Interviewer: The target is an AbrB family transcriptional regulator from Lactobacillaceae: MKKVEFNEIDTNKFDVYVDEDRYGTLEFDKEQNCWVLWPDSIDDGISYFDDLQETKETITDELND

The starting antibody Fv, numbered sequentially along each chain, is: VH: EVKLDETGGGLVQPGRPMKLSCVASGFTKGVHHFNWVRQSPEKGLEWVAQIGNEYLGYETYYSDSVKGRFTISRDDSKSSVYLQMNNLRVEDMGIYYCTGGGFSFGYWGQGTSVTVSS VL: DVVMTQTPLSLPVSLGDQASISCRSSQSLVDSDGYTYLRWYLQKPGQSPKVLIYKVSNRASGVPDRFSGSGSGTDFTLKISRVEAEDLGVYFCSQSSHGQTTFGGGTKLEIK

Designer: Every structure and binding outcome here is predicted from a computed interface, not measured.

Interviewer: With H: and L: marking the antibody's heavy and light chains, what does H:H33F/H:G102I do?

Designer: It ranks far lower. In the parent, H:His33 hydrogen-bonds to target Gln32, and the H:Gly102 backbone to target Gln32 and Asp44. The variant cannot be placed reliably, so crowding by isoleucine is only a guess.

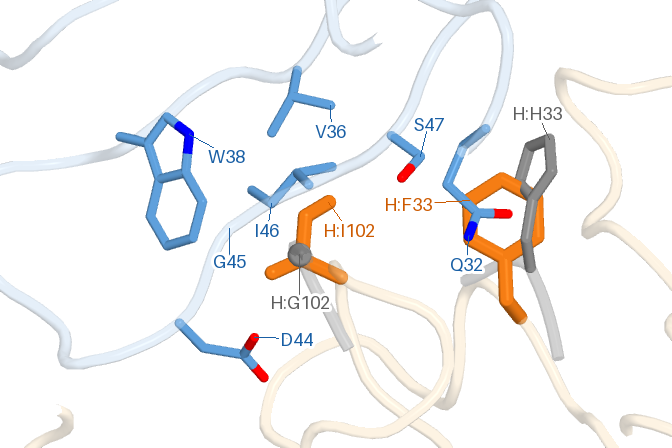
H:H33F/H:G102I near target Gln32, Trp38 and Asp44, with old side chains gray, new ones orange and target residues blue. Each close-up shows one of several predicted models, with close polar atoms joined by dashes; only those that persist from model to model count as bonds in the text.

Interviewer: And H:Y55G/H:S104G?

Designer: That is expected to reduce affinity sharply. H:Tyr55 lies against target Tyr48, Phe49 and Thr58 and hydrogen-bonds to Glu62, while H:Ser104 touches target Glu31 and Gln32. Glycine removes both side chains, and no dependable binding arrangement emerges.

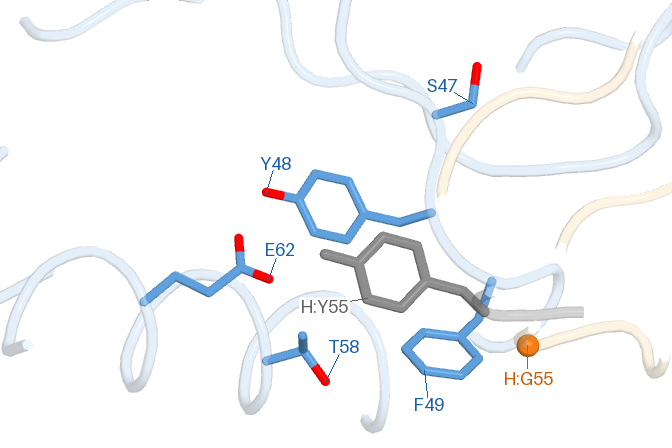
H:Y55G laid onto the parent's pose, beside target Tyr48, Phe49 and Glu62.

Interviewer: What about H:Y55I/H:S104N?

Designer: It also ranks far worse. Isoleucine is hydrophobic but lacks tyrosine's ring and hydroxyl, and asparagine is larger than serine. With the placement uncertain, either could be responsible.

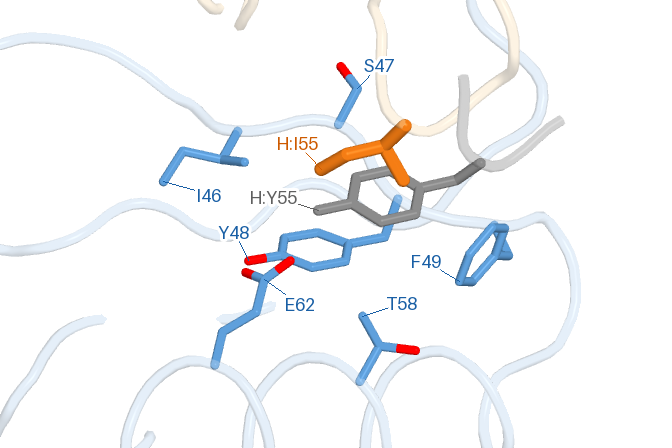
H:Y55I beside target Tyr48, Phe49 and Thr58.

Interviewer: How does H:L56Y/H:S104Q fare?

Designer: It is predicted to be very harmful. H:Leu56 rests on target Phe49 in the parent. Both edits add bulk at contact positions, but the model is too unsure to show their new contacts.

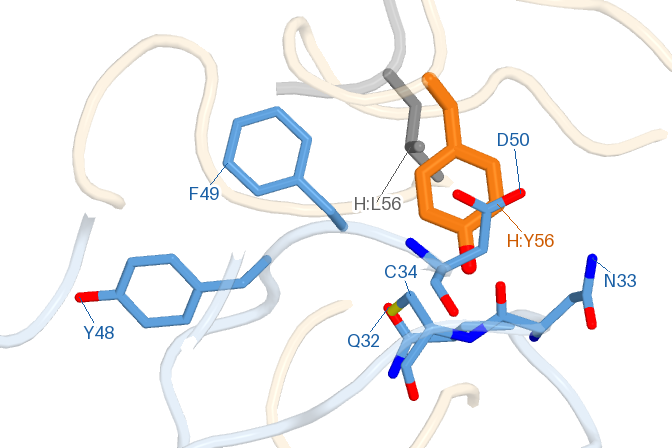
H:L56Y laid onto the parent's pose, near target Phe49 and Asp50.

Interviewer: And H:H33Q/L:D31E/L:Y37H?

Designer: That ranks lower. Target Lys30 normally forms a salt bridge with L:Asp31 and leans on L:Tyr37. The edits alter both partners, along with the histidine that holds target Gln32, and leave no trustworthy geometry to interpret.

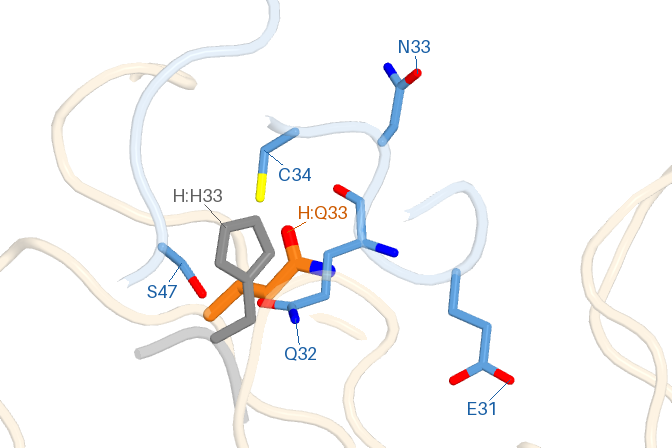
H:H33Q laid onto the parent's pose, near target Gln32 and Cys34.

Interviewer: What happens with H:N53S/H:L56A?

Designer: It is predicted to impair binding. Serine keeps the hydrogen bond that H:Asn53 makes to the target Ser47 backbone. Alanine loses target Phe49 and only grazes Tyr48, so the missing hydrophobic contact is the likelier cause.

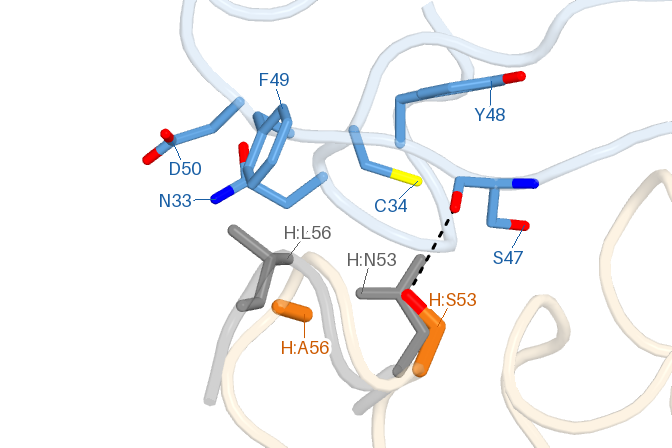
H:N53S/H:L56A beside target Ser47, Tyr48 and Phe49.

Interviewer: And H:Y55W alone?

Designer: It ranks worse. Tryptophan still meets target Tyr48 and Phe49, but loses Thr58 and touches Glu62 without hydrogen-bonding. An aromatic ring alone seems insufficient here.

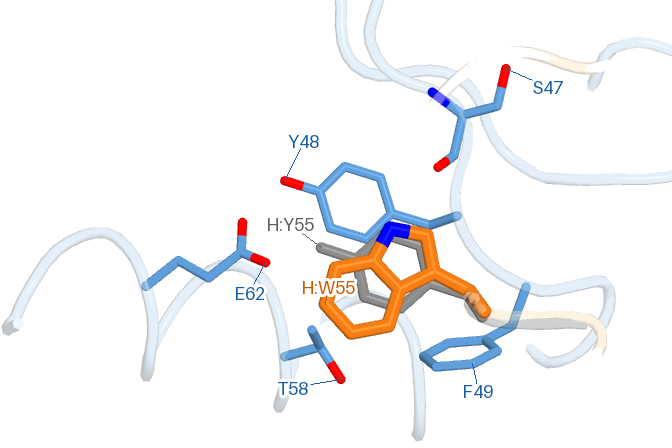
H:Y55W among target Tyr48, Phe49, Thr58 and Glu62.

Interviewer: What about H:H33F/H:L56M/L:A60F?

Designer: This is expected to enhance affinity and replaces the starting design as parent. H:Phe33 trades histidine's hydrogen bonds for broader packing across target Gln32, Cys34 and Ser47. Flexible H:Met56 reaches target Asp50 as well as Phe49, while L:Phe60, like the alanine, makes no lasting contact. Elsewhere, L:Asp33 gains a hydrogen bond to target Asn12, and L:Arg39 loses its salt bridge to target Asp29. Wider packing may explain the gain, though no edit is isolated.

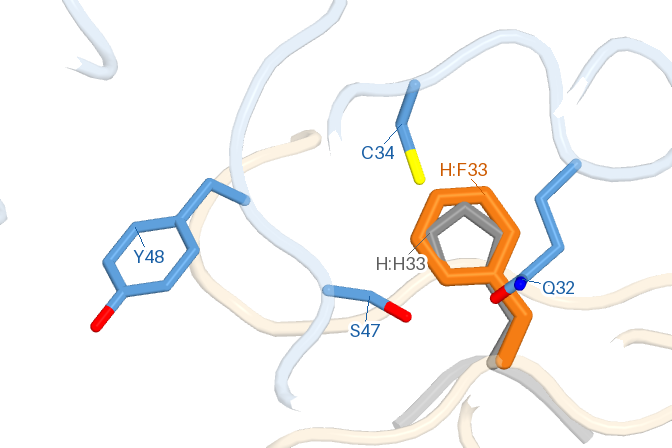
H:H33F beside target Gln32, Cys34 and Ser47.

Interviewer: How does L:D33N compare?

Designer: It ranks below the new parent. Neutral asparagine only brushes target Asn12, where aspartate makes a hydrogen bond. The carboxylate may be the better acceptor, and contacts gained elsewhere apparently do not compensate.

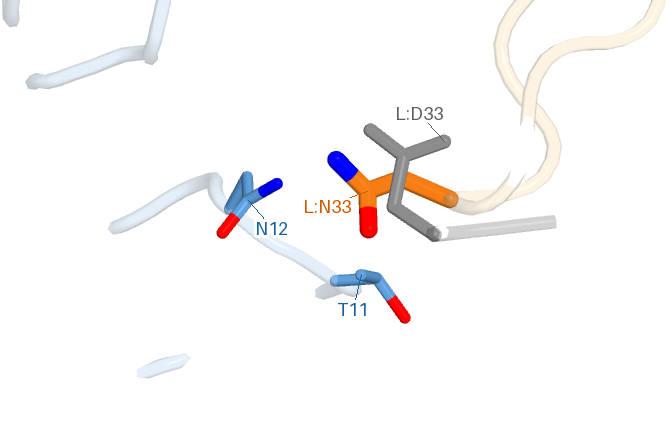
L:D33N near target Thr11 and Asn12.

Interviewer: And H:Y55F/H:G102L?

Designer: The prediction is that it greatly impairs binding. Phenylalanine keeps the ring's packing but has no hydroxyl for target Glu62. Leucine contacts target Trp38 and Asp44 but loses the backbone bond to Gln32, and H:His32 releases target Asp44. Either edit could be costly.

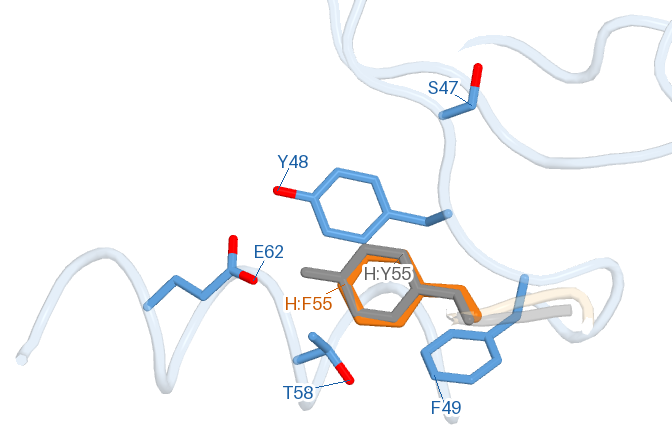
H:Y55F beside target Tyr48, Phe49 and Glu62.

Interviewer: What does H:G102A/H:G106Q do?

Designer: It ranks higher, and both edits carry forward. H:Ala102 gives up the backbone bond to target Asp44, keeps the one to Gln32, and nestles against Trp38 and Gly45. A methyl group plausibly fills a small space there. Neither residue at H:106 contacts the target consistently, although an indirect contribution is possible.

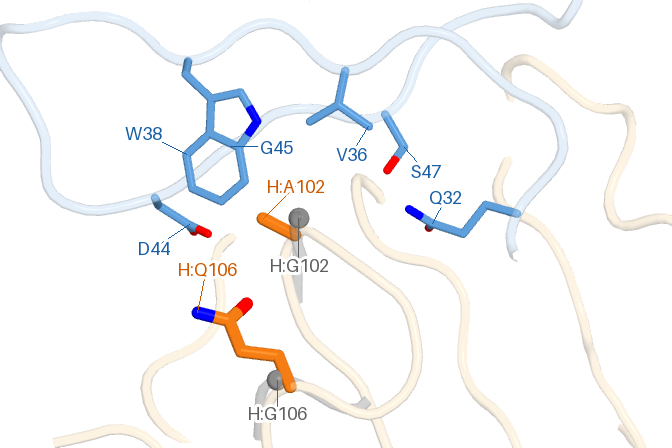
H:G102A/H:G106Q with target Gln32, Trp38 and Gly45.

Interviewer: And H:Y55S/H:S104T?

Designer: That is expected to reduce affinity. H:Ser55 retains target Phe49 but loses Tyr48 and Glu62, presumably because it is too short. H:Thr104 still touches target Glu31 and adds a hydrogen bond to Asp29.

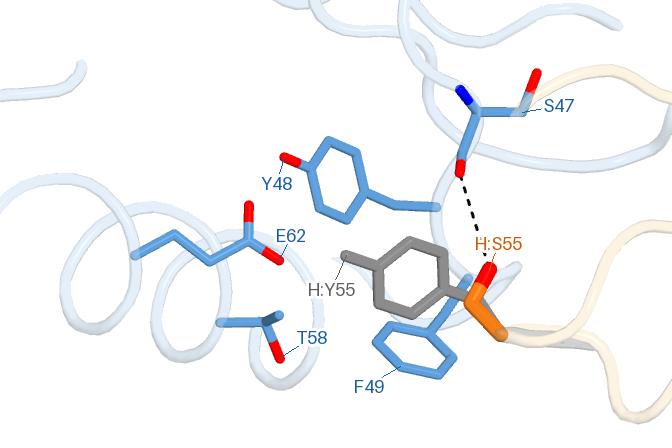
H:Y55S near target Tyr48, Phe49 and Glu62.

Interviewer: What about H:F33H/H:S104V/H:Q106G?

Designer: It ranks worse. Histidine keeps only target Gln32, giving up Cys34 and Ser47, and valine touches target Gln32 instead of Glu31. H:Gly106 remains without a steady partner. This fits a preference for H:Phe33 without proving it.

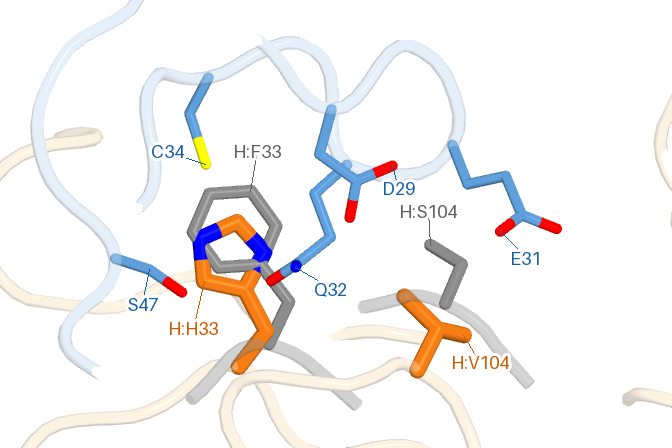
H:F33H/H:S104V near target Glu31, Gln32, Cys34 and Ser47.

Interviewer: How does L:S96D fare?

Designer: It is predicted to be helpful and joins the parent. Aspartate stays against target Glu31 but loses serine's hydrogen bond, and the L:Arg39 salt bridge to that glutamate disappears. Instead, H:Gln50 hydrogen-bonds to it and H:Phe105 packs against it. That rearrangement may compensate, but the contacts do not clearly explain a gain from placing two acids together.

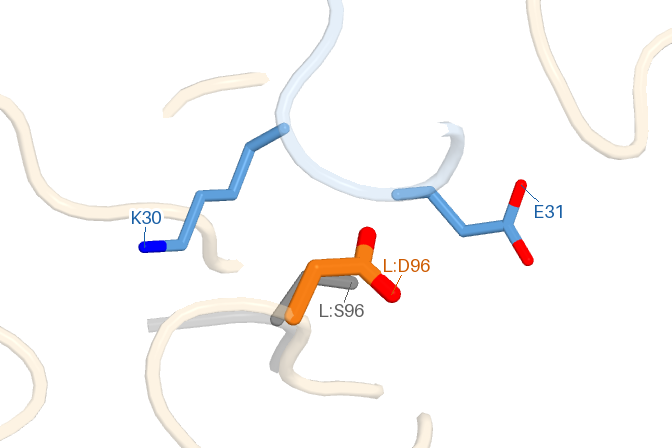
L:S96D beside target Lys30 and Glu31.

Interviewer: And H:S104T by itself?

Designer: It ranks lower. Threonine adds hydrogen bonds to target Asp29 and Gln32, yet target Glu31 loses H:Gln50 and H:Phe105 and sits close to the like charge of L:Asp96. The extra methyl may disturb its neighbors more than the new bonds repay.

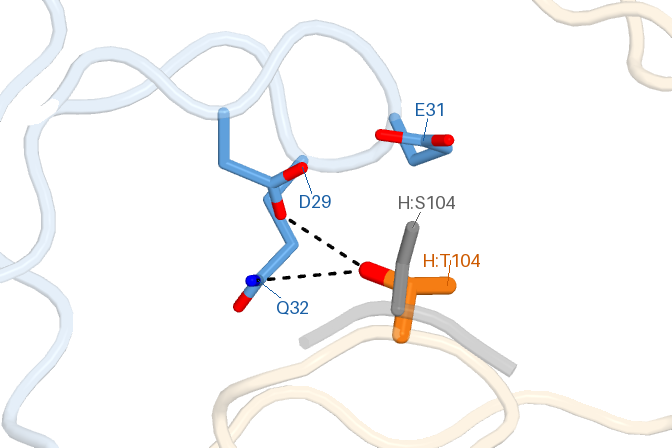
H:S104T beside target Asp29, Glu31 and Gln32.

Interviewer: What happens with H:G52L/L:D96S?

Designer: It is predicted to improve binding greatly, and both edits stay. Target Glu31 regains its hydrogen bond with L:Ser96 and its salt bridge with L:Arg39, and now touches L:Tyr37, while losing H:Gln50 and H:Ser104. H:Phe103 also leaves target Trp38. H:Leu52, like the glycine, has no stable target contact. Since aspartate outranks serine when compared alone, the leucine may matter indirectly, perhaps by shaping its loop, but its effect is not isolated.

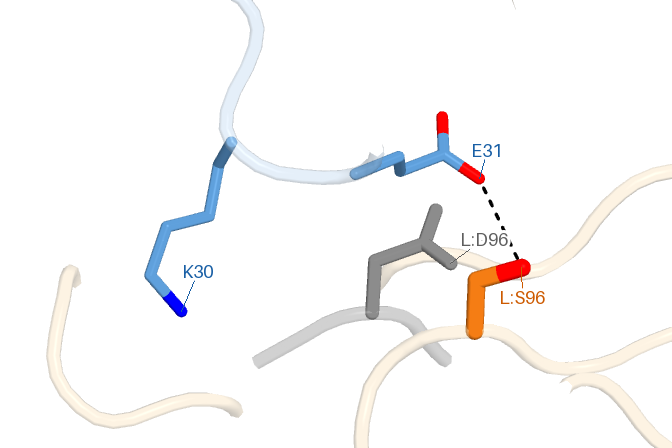
L:D96S beside target Lys30 and Glu31.

Interviewer: Which design ranks best overall?

Designer: That variant, which ranks far above the start and has a confidently modeled interface. It carries H:H33F/H:G52L/H:L56M/H:G102A/H:G106Q/L:A60F: VH: EVKLDETGGGLVQPGRPMKLSCVASGFTKGVHFFNWVRQSPEKGLEWVAQILNEYMGYETYYSDSVKGRFTISRDDSKSSVYLQMNNLRVEDMGIYYCTGGAFSFQYWGQGTSVTVSS VL: DVVMTQTPLSLPVSLGDQASISCRSSQSLVDSDGYTYLRWYLQKPGQSPKVLIYKVSNRFSGVPDRFSGSGSGTDFTLKISRVEAEDLGVYFCSQSSHGQTTFGGGTKLEIK

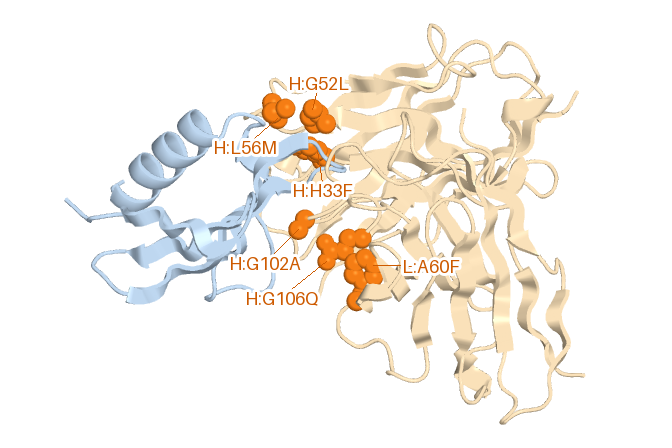
The final complex, with the target pale blue, the binder pale orange and side chains that differ from the start as orange spheres.

Interviewer: What does this target want from a binder?

Designer: The predictions favor tyrosine at H:55, combining a ring for target Tyr48 and Phe49 with a hydroxyl for Glu62. As parts of combined edits, they favor phenylalanine at H:33, a long, flexible hydrophobic side chain at H:56, small alanine at H:102 and leucine at H:52.

Polar contacts surround that packing. H:Thr28 and H:His32 hydrogen-bond to target Asp44, and H:Val31 and H:Asn53 to the target Ser47 backbone. Acidic L:Asp31 and aromatic L:Tyr37 hold target Lys30, while basic L:Arg39 and L:Ser96 hold target Glu31.

The predictions argue against replacing H:Tyr55 or H:Ser104, neutralizing L:Asp33, shortening H:56 or putting a large branched side chain at H:102, although the evidence for those last two comes only from combined edits.